# Mutating an antibody Fv against nucleoid-associated protein KVU_0418

The target was the nucleoid-associated protein KVU_0418. Its site consisted of an acidic helix, the loop and short helical turn leading into it, and the start of a nearby strand.

Target sequence: MFKGMGGLGDMAKMMKTAQDMQEKMQRLQEDLENTVVEGQSGAGLVRVSVTAKGEIRALSIDPSILVASEKEVVEDLILAAIRDGQSRAAERSAQETRRMADGLGLPPDFKLPF

Starting Fv: VH: QVQLQQPGSELVRPGASVKLSCKASGYNLIFQREHWVKQRPGQGLEWIGNIYPRRDKINYNEKFKRKATLTVDTSSNTAYMELSSLTSEDSAVYFCTVFPFLYWGQGTSVTVSS VL: DVVMTQTPLSLPVSLGDQASISCRSSQSLVDSNGNNYLHWYLQKPGQSPKLLIYKASNRESGVPDRFSGSGSGTDFTLKISRVEAEDLGVYFCSQNLSTSITFGGGTKLEIK

Structure prediction before any mutation:
């Protein structure tokens, strides 16, 4: 409990704040699952869609590079696009998490339970 | 915005060697098969060879196996072609190209003169 | 090596004309999946080649629809429905069915 907190009125305010945080955290998890970022490689010729929770949803490869002799290059580009997408997804997740924490008035160094 | 930056010209003496550079920007050279192409004045295009640094694979046109040596410096994102034992037959424009021939450098004009 | 033969070597036109360029290979360029590994490039004076058509008939992004490619196996054609001044230059075909890549000798599209 915070120092200076007293009486049942202060307890009720703290319970309301905890409910608001839980509700916003649940909304955050839903938003992250529905937020899609794009990873890419090969100057955009390979693209991957990744959710902010890290789920890979789609892969797109420009047909101009789909040549049998380039099999190894295409495979390596797919992996690079996935790494790029996962990095961007992690960045977006951190941004959205910080935005929720700011909306709750939490200090910048407050660690969220998830 | 993929760019391949080549020096404009090189003047060399018969019997010498020259090392041509191709500096890549907009993509990571290690993940691309870089090709070199020769064009003599008033003549067509000749494929010299390619290099894929990720898999340590180099392929040469048989005609150029004893003329050209392909290397890559991944730390500077630069591909190189060394031409040895220069003769007047080697006077040409030399292009680097990637993403199977989608992006081309502007070419280096090599002049072999006594 | 796969030999690529282009005709004509020079193609004089008036602006607005239709132009047709032929490329013939010494070996079939089609793979077991039906893909033709034949590509078309335009090289303008003092410039590097630019990709126009990949896999015989697919226009590269940003290429005007007046350019079209056709053909299969050993015989391929590039057509320009209405030639514009920016289309002038030398056209090359190439093949990359194997790792040994070859180019046609070129066709110069020029004003009459």
């Amino acid at each position: 409990m915070f120092k200076g907190m007293g009486g049942l009125g202060d307890m009720a305010k703290m319970m309301k704040t905890a409910q608001d945080m839980q509700e916003k955290m649940q909304r955050l998890q839903e938003d992250l699952e529905n937020t899609v970022v794009e990873g890419q490689s090969g100057a955009g010729l390979v693209r991957v869609s990744v959710t902010a929770k890290g789920e890979i949803r789609a892969l797109s490869i420009d047909p101009s590079i789909l040549v049998a002799s380039e099999k190894e290059v295409v495979e390596d580009l797919i992996l690079a696009a996935i790494r790029d997408g996962q990095s961007r997804a992690a960045e977006r997740s951190a941004q959205e998490t910080r935005r929720m924490a700011d909306g709750l008035g939490l200090p910048p160094d407050f660690k969220l339970p998830f | 915005q993929v760019q391949l930056q080549q020096p404009g010209s090189e003047l060399v003496r018969p019997g010498a060697s020259v090392k041509l550079s191709c500096k890549a920007s907009g993509y990571n050279l290690i993940f691309q098969r870089e090709h070199w192409v020769k064009q003599r004045p008033g003549q067509g295009l000749e494929w010299i060879g390619n290099i894929y640094p990720r898999r340590d694979k180099i392929n040469y046109n048989e005609k150029f196996k004893r003329k050209a040596t392909l290397t890559v410096d991944t730390s500077s994102n630069t591909a190189y072609m060394e031409l040895s034992s220069l003769t007047s037959e080697d006077s040409a424009v030399y292009f680097c190209t990637v993403f199977p021939f989608l992006y081309w450098g502007q070419g280096t004009s090599v002049t072999v003169s006594s | 090596d796969v030999v690529m033969t282009q005709t004509p070597l020079s193609l004089p036109v008036s602006l607005g004309d239709q132009a047709s360029i032929s490329c013939r290979s010494s070996q079939s360029l089609v793979d077991s999946n039906g893909n033709n590994y034949l590509h078309w490039y335009l090289q303008k004076p003092g410039q590097s080649p630019k990709l126009l058509i990949y896999k015989a008939s697919n226009r590269e992004s940003g290429v005007p629809d007046r350019f079209s490619g056709s053909g299969s196996g050993t015989d391929f054609t590039l057509k320009i429905s209405r030639v514009e001044a920016e289309d002038l230059g030398v056209y090359f075909c190439s093949q990359n069915l194997s790792t040994s890549i070859t180019f046609g000798g070129g066709t110069k599209l020029e004003i009459k």

All structures and binding effects described here were computed, and none was measured. Antibody residues are labelled HC (heavy chain) or LC (light chain), and unlabelled residues belong to the target. Numbering is sequential along each chain. The parent of each mutant was the best design at that point.

## HC P100A + LC E60Y

HC P100, in CDR-H3, rested against E70, while LC E60, in CDR-L2, only grazed S64. With these mutations, predicted binding improved, and the mutant became the parent.

HC A100 kept the E70 contact and LC Y60 settled against S64. HC H35 gained a hydrogen bond to E70, and HC R33 added packing with E70 and a salt bridge to E72. A freer CDR-H3 backbone or one less negative charge near an acidic target could each have helped.

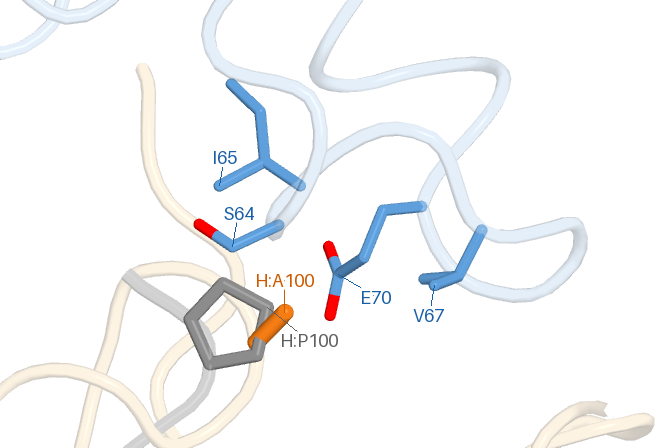
HC P100A beside S64, I65, V67 and E70, with the old side chain gray, the new one orange and target residues blue. Here and below, any dashes link polar atoms that lie close in one sampled model; only those that persist from model to model count as bonds in the text.

## HC R55I + LC Y37L

HC R55, in CDR-H2, formed salt bridges with E72, E75 and D76, and LC Y37, in CDR-L1, lay against V67. The pair was predicted to be strongly unfavorable and was dropped.

The complex could not be modelled reliably. Removing a positive charge from the acidic cluster was a plausible cause, although losing the LC ring may also have mattered.

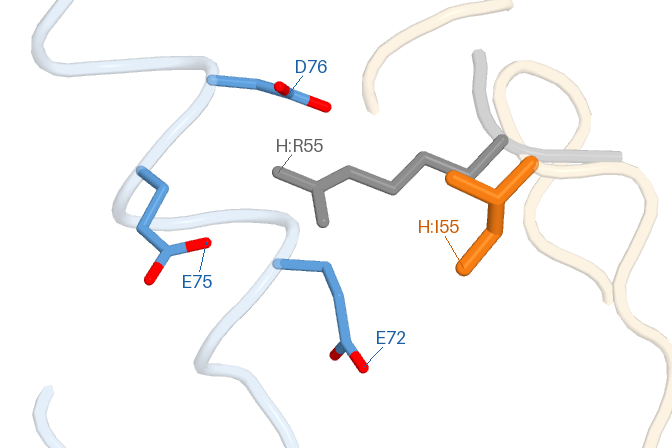
HC R55I with target E72, E75 and D76.

## HC I30T

HC I30, in CDR-H1, had no consistent contact with the target. Threonine left the Fv about as potent a binder in the prediction, so the parent stayed. The new residue made no lasting contact either, which probably explained the indifference.

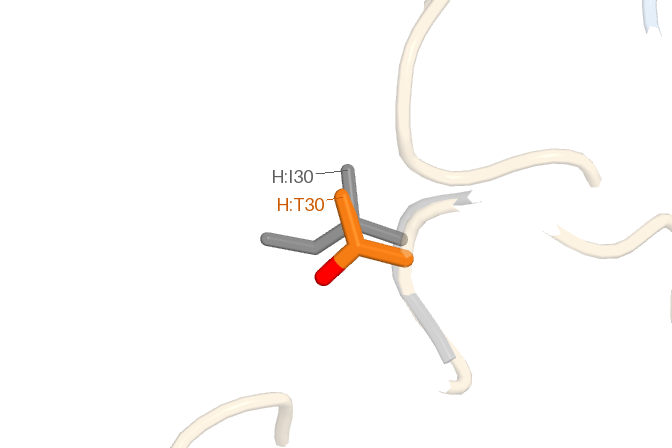
HC I30T, with no target residue near enough to show.

## HC Q32S

HC Q32, also in CDR-H1, brushed V73 and L77. The computed consequence for complex formation was a large gain, and serine was carried forward.

HC S32 only skimmed V73, but elsewhere HC L102 came against L45 and LC Y60 hydrogen-bonded to D62. The benefit therefore looked indirect: shortening a polar side chain beside a hydrophobic patch may have let the neighboring loops seat better.

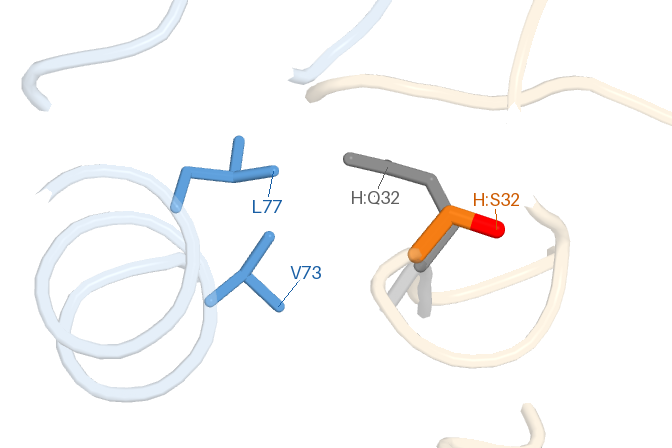
HC Q32S with target V73 and L77.

## HC F31Y

HC F31 leaned on D76 in the acidic helix. The tyrosine mutant was predicted to bind about as tightly as the parent and was not kept.

The ring now also reached A80 and hydrogen-bonded to R83, while HC R33 lost its packing with V73. These changes may have offset one another.

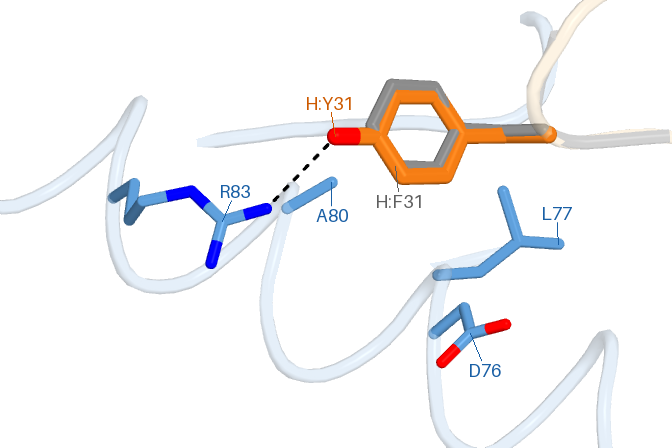
HC F31Y with target D76, L77, A80 and R83.

## HC Y27S + LC Y60Q

HC Y27 grazed A43, whereas LC Y60 lay on S64 and hydrogen-bonded to D62. Set against the parent, this mutant was an equivalent binder in the model, and the parent stood.

HC S27 stayed peripheral, and LC Q60 kept only a faint touch on S64. HC F31 gained L77, and HC F99 picked up V73 as HC R33 lost it. The LC tyrosine's contacts thus seemed dispensable in this combination.

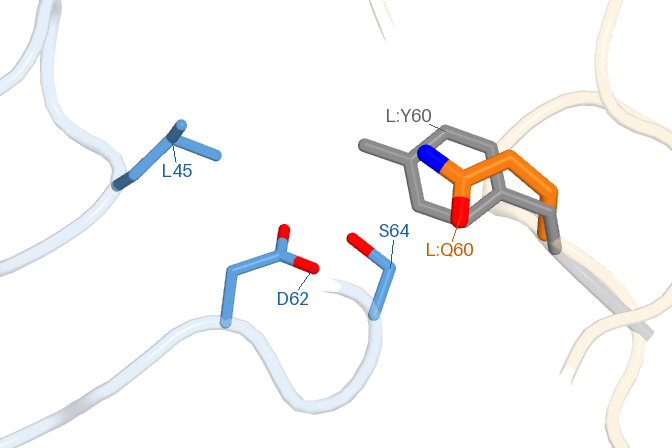
LC Y60Q with target L45, D62 and S64.

## HC L29F + HC F31Y + HC R33K + LC N96D

HC L29 had no stable target contact, HC F31 touched D76, and LC N96, in CDR-L3, touched V67. HC R33 formed salt bridges with E70 and E72, hydrogen-bonded to the S69 backbone and lay against V73. With all four mutations, modelled binding improved, giving a new parent.

HC K33 gave up E70 but kept the other partners. HC Y31 spread across D76, L77 and A80 and hydrogen-bonded to R83. HC F29 stayed off the target, and LC D96 remained on V67. Elsewhere HC F99 gained V73, while HC R55 lost its E72 salt bridge and LC Y37 lost A68. No single mutation could be credited, particularly as HC F31Y alone had been neutral.

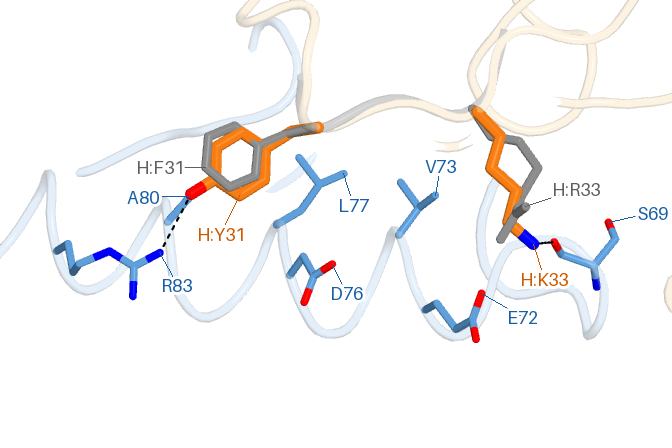
HC R33K + HC F31Y with target S69, E72, V73, D76, L77, A80 and R83.

## HC S32Q + LC S100T

HC S32 lightly touched V73, and LC S100 had no regular target partner. The pair was computed to be unfavorable and was discarded.

The restored glutamine again brushed V73 and L77, while HC F99 left both for I65 and HC A100 lost I65. LC T100 stayed out of contact. Glutamine crowding HC F99 off the helix was the likeliest explanation.

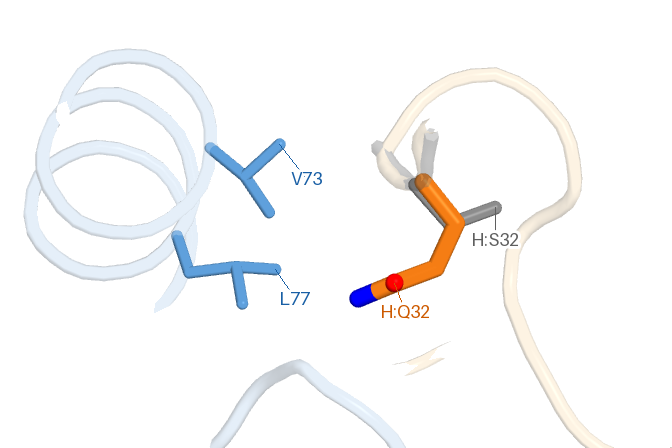
HC S32Q with target V73 and L77.

## HC S32F + HC K33F + HC Y52K + HC R55N

HC S32 skimmed V73, and HC K33 engaged S69, E72 and V73. HC Y52 covered E72 and V73 and hydrogen-bonded to D76, while HC R55 paired with E75 and D76. The mutations rendered the Fv a far less potent binder in the prediction, and none was kept.

No dependable binding arrangement emerged. Added bulk in CDR-H1 and lost contacts in CDR-H2 were both reasonable suspects.

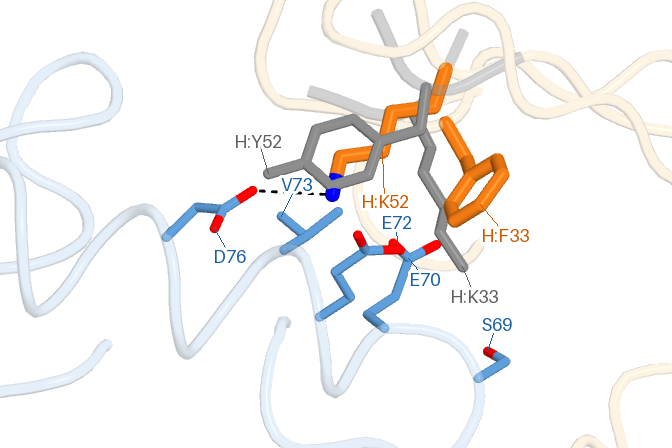
HC K33F + HC Y52K with target S69, E70, E72, V73 and D76.

## HC Y31D + HC Y52G + HC F99M + HC L102P

HC Y31 and HC Y52 lay along the acidic helix. HC F99 contacted G42, L45, V73 and L77, and HC L102 shared L45. The predicted effect on complex formation was a large loss, so the parent was retained.

The Fv could not be placed with confidence. Stripping out these aromatic rings probably removed much of the packing surface, and proline may have distorted CDR-H3.

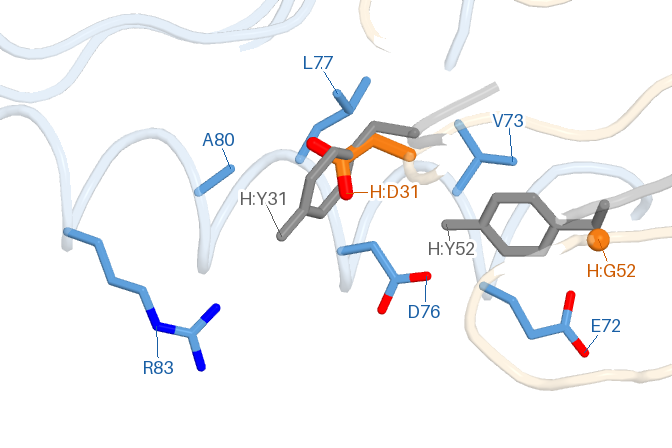
HC Y31D + HC Y52G with target E72, V73, D76, L77, A80 and R83.

## HC Y52N

HC Y52 packed against E72 and V73 and hydrogen-bonded to D76. The asparagine mutant was predicted to bind less tightly than the parent and was set aside.

HC N52 scarcely reached E72 and V73, and HC Y31 lost L77. Asparagine seemed too short to replace the ring, and a new salt bridge from HC R54 to D76 did not compensate.

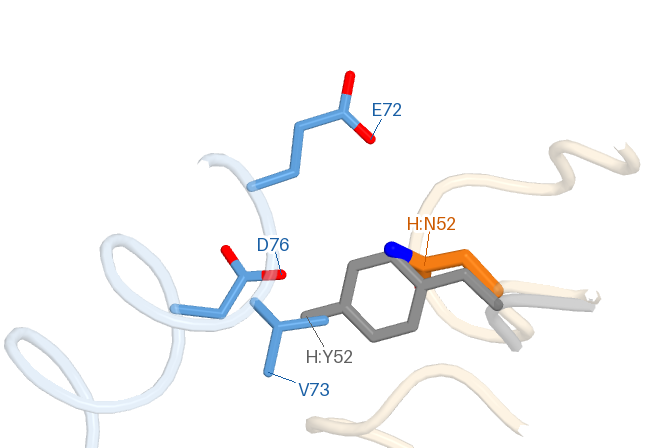
HC Y52N with target E72, V73 and D76.

## HC Y31H + LC S100P

HC Y31 contacted D76, L77, A80 and R83, while LC S100 lay outside the interface. Compared with the parent, the mutant was computed to be an equivalent binder and was not adopted.

HC H31 retained only L77, and LC P100 made no stable contact. LC D96 gained S69, and LC K55 lost its packing with L66. The tyrosine's broad footprint apparently contributed little net binding.

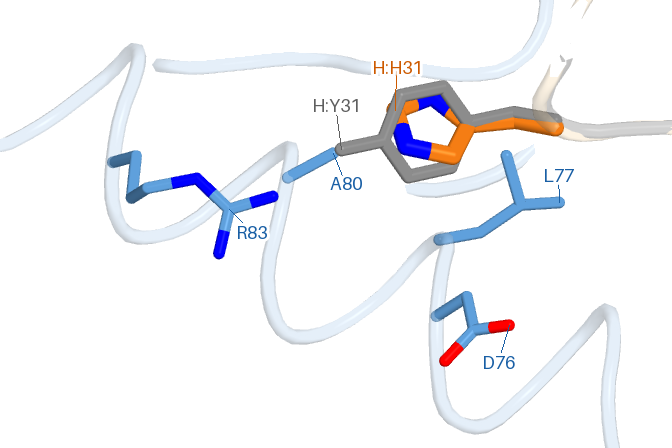
HC Y31H with target D76, L77, A80 and R83.

## HC Y31D + HC K33R

HC Y31 spanned the helix from D76 to R83, and HC K33 held S69, E72 and V73. With this pair, predicted binding held steady, and the parent was unchanged.

HC D31 only grazed the helix, but HC R33 recovered the E70 salt bridge and HC R55 regained its bridge to E72. Better charge pairing may have balanced the lost ring, or neither change mattered much.

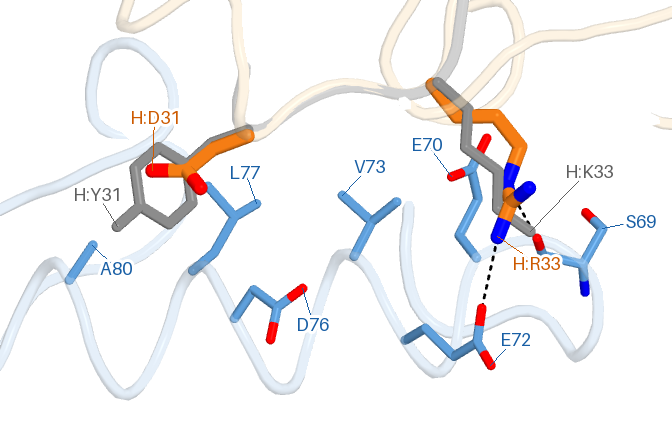
HC K33R + HC Y31D with target S69, E70, E72, V73, D76, L77 and A80.

## HC Y31L + HC K33Y

Besides their packing, HC Y31 hydrogen-bonded to R83, and HC K33 bonded to the S69 backbone and paired with E72. The mutations had essentially no predicted effect and were not carried forward.

HC L31 lay on L77 and HC Y33 on V73, with those polar bonds gone, and LC K55 lost its packing with L66. A positive charge at HC 33 therefore appeared optional, perhaps because exposed salt bridges give little net gain over hydration.

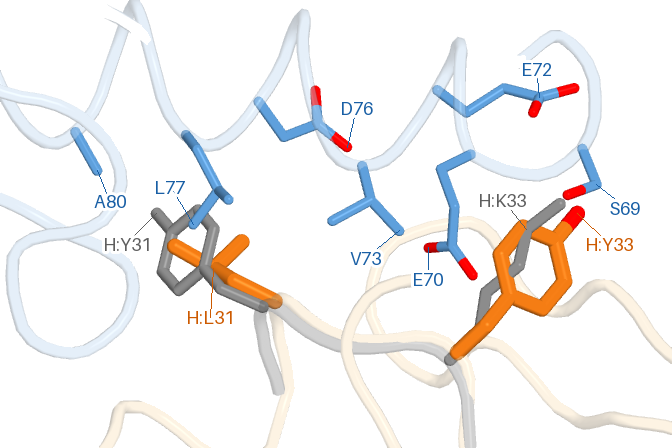
HC Y31L + HC K33Y with target S69, E70, E72, V73, D76, L77 and A80.

## HC F29L + HC S32Q + HC K33F + LC S98Q

HC F29 made no regular contact, HC S32 skimmed V73, HC K33 engaged S69, E72 and V73, and LC S98 grazed S69. Together the mutations were expected to make the Fv a far less potent binder, and they were rejected.

HC F33 lay on E70 and V73 without polar bonds, while HC L29 and LC Q98 were out of contact. With HC Q32 back, HC F99 again abandoned V73 and L77 for I65. HC A100 also lost its backbone hydrogen bond to E70. The recurring shift implicated glutamine, though the other mutations may have deepened the loss.

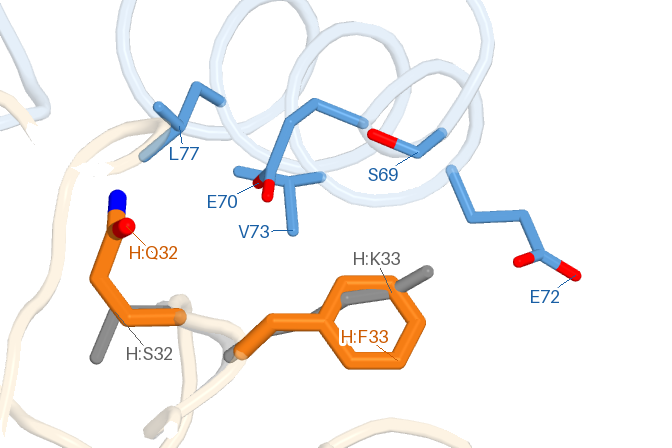
HC K33F + HC S32Q with target S69, E70, E72, V73 and L77.

## HC Y27N + HC Y52S

HC Y27 brushed A43, while HC Y52 engaged E72, V73 and D76. Modelled complex formation suffered a large loss, and the parent stayed.

HC N27 grazed G42, and HC S52 had no lasting contact, although HC R54 again bridged to D76. Since an earlier replacement at HC 27 had been tolerated, losing HC Y52 was the more probable cause.

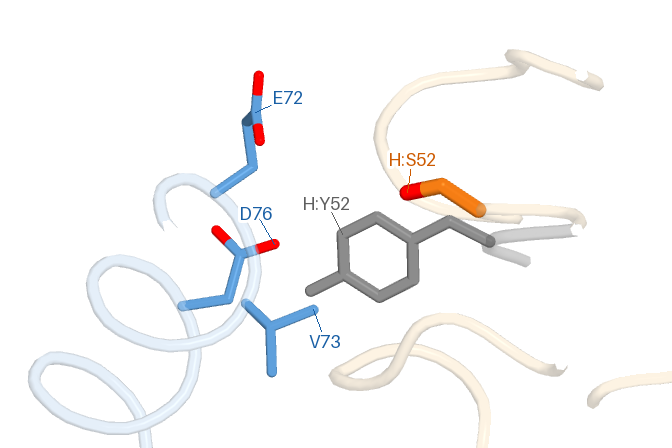
HC Y52S with target E72, V73 and D76.

## The final design and what the target wanted

The best design carried HC L29F + HC F31Y + HC Q32S + HC R33K + HC P100A + LC E60Y + LC N96D. It was predicted to bind far better than the starting Fv, with moderate confidence in the modelled interface.

Final Fv: VH: QVQLQQPGSELVRPGASVKLSCKASGYNFIYSKEHWVKQRPGQGLEWIGNIYPRRDKINYNEKFKRKATLTVDTSSNTAYMELSSLTSEDSAVYFCTVFAFLYWGQGTSVTVSS VL: DVVMTQTPLSLPVSLGDQASISCRSSQSLVDSNGNNYLHWYLQKPGQSPKLLIYKASNRYSGVPDRFSGSGSGTDFTLKISRVEAEDLGVYFCSQDLSTSITFGGGTKLEIK

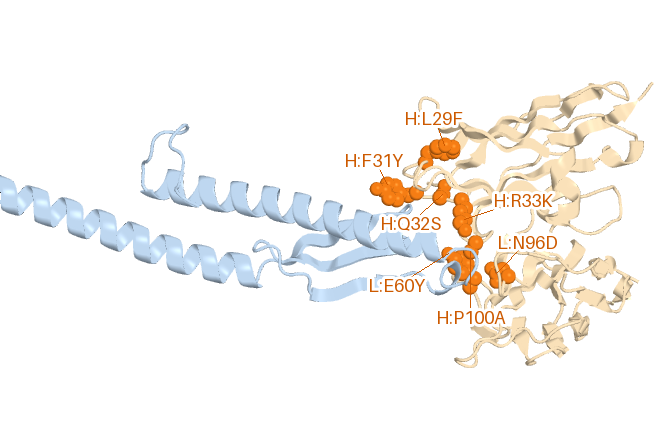
The whole final complex, with the target pale blue, the Fv pale orange and side chains that differ from the start as orange spheres.

The predictions most clearly favored tyrosine at HC 52, reaching E72, V73 and D76, and a small serine at HC 32. The latter seemed to leave room for hydrophobic CDR-H3 packing, with HC F99 on L45, V73 and L77 and HC L102 on L45. Basic HC R55 and HC K57 met the helix's acids, HC H35 and HC A100 held E70, and LC Y37, LC Y54 and LC K55 lined the stretch from P63 to V67, though none of these was tested alone.

HC 31 and HC 33 were more forgiving. The first accepted varied side chains, and the second accepted arginine, lysine or tyrosine in the combinations tried. The predictions argued against glutamine at HC 32 and short side chains at HC 52. Less directly, from combined mutations only, they also disfavored phenylalanine at HC 32 or HC 33 and removing the charge at HC 55.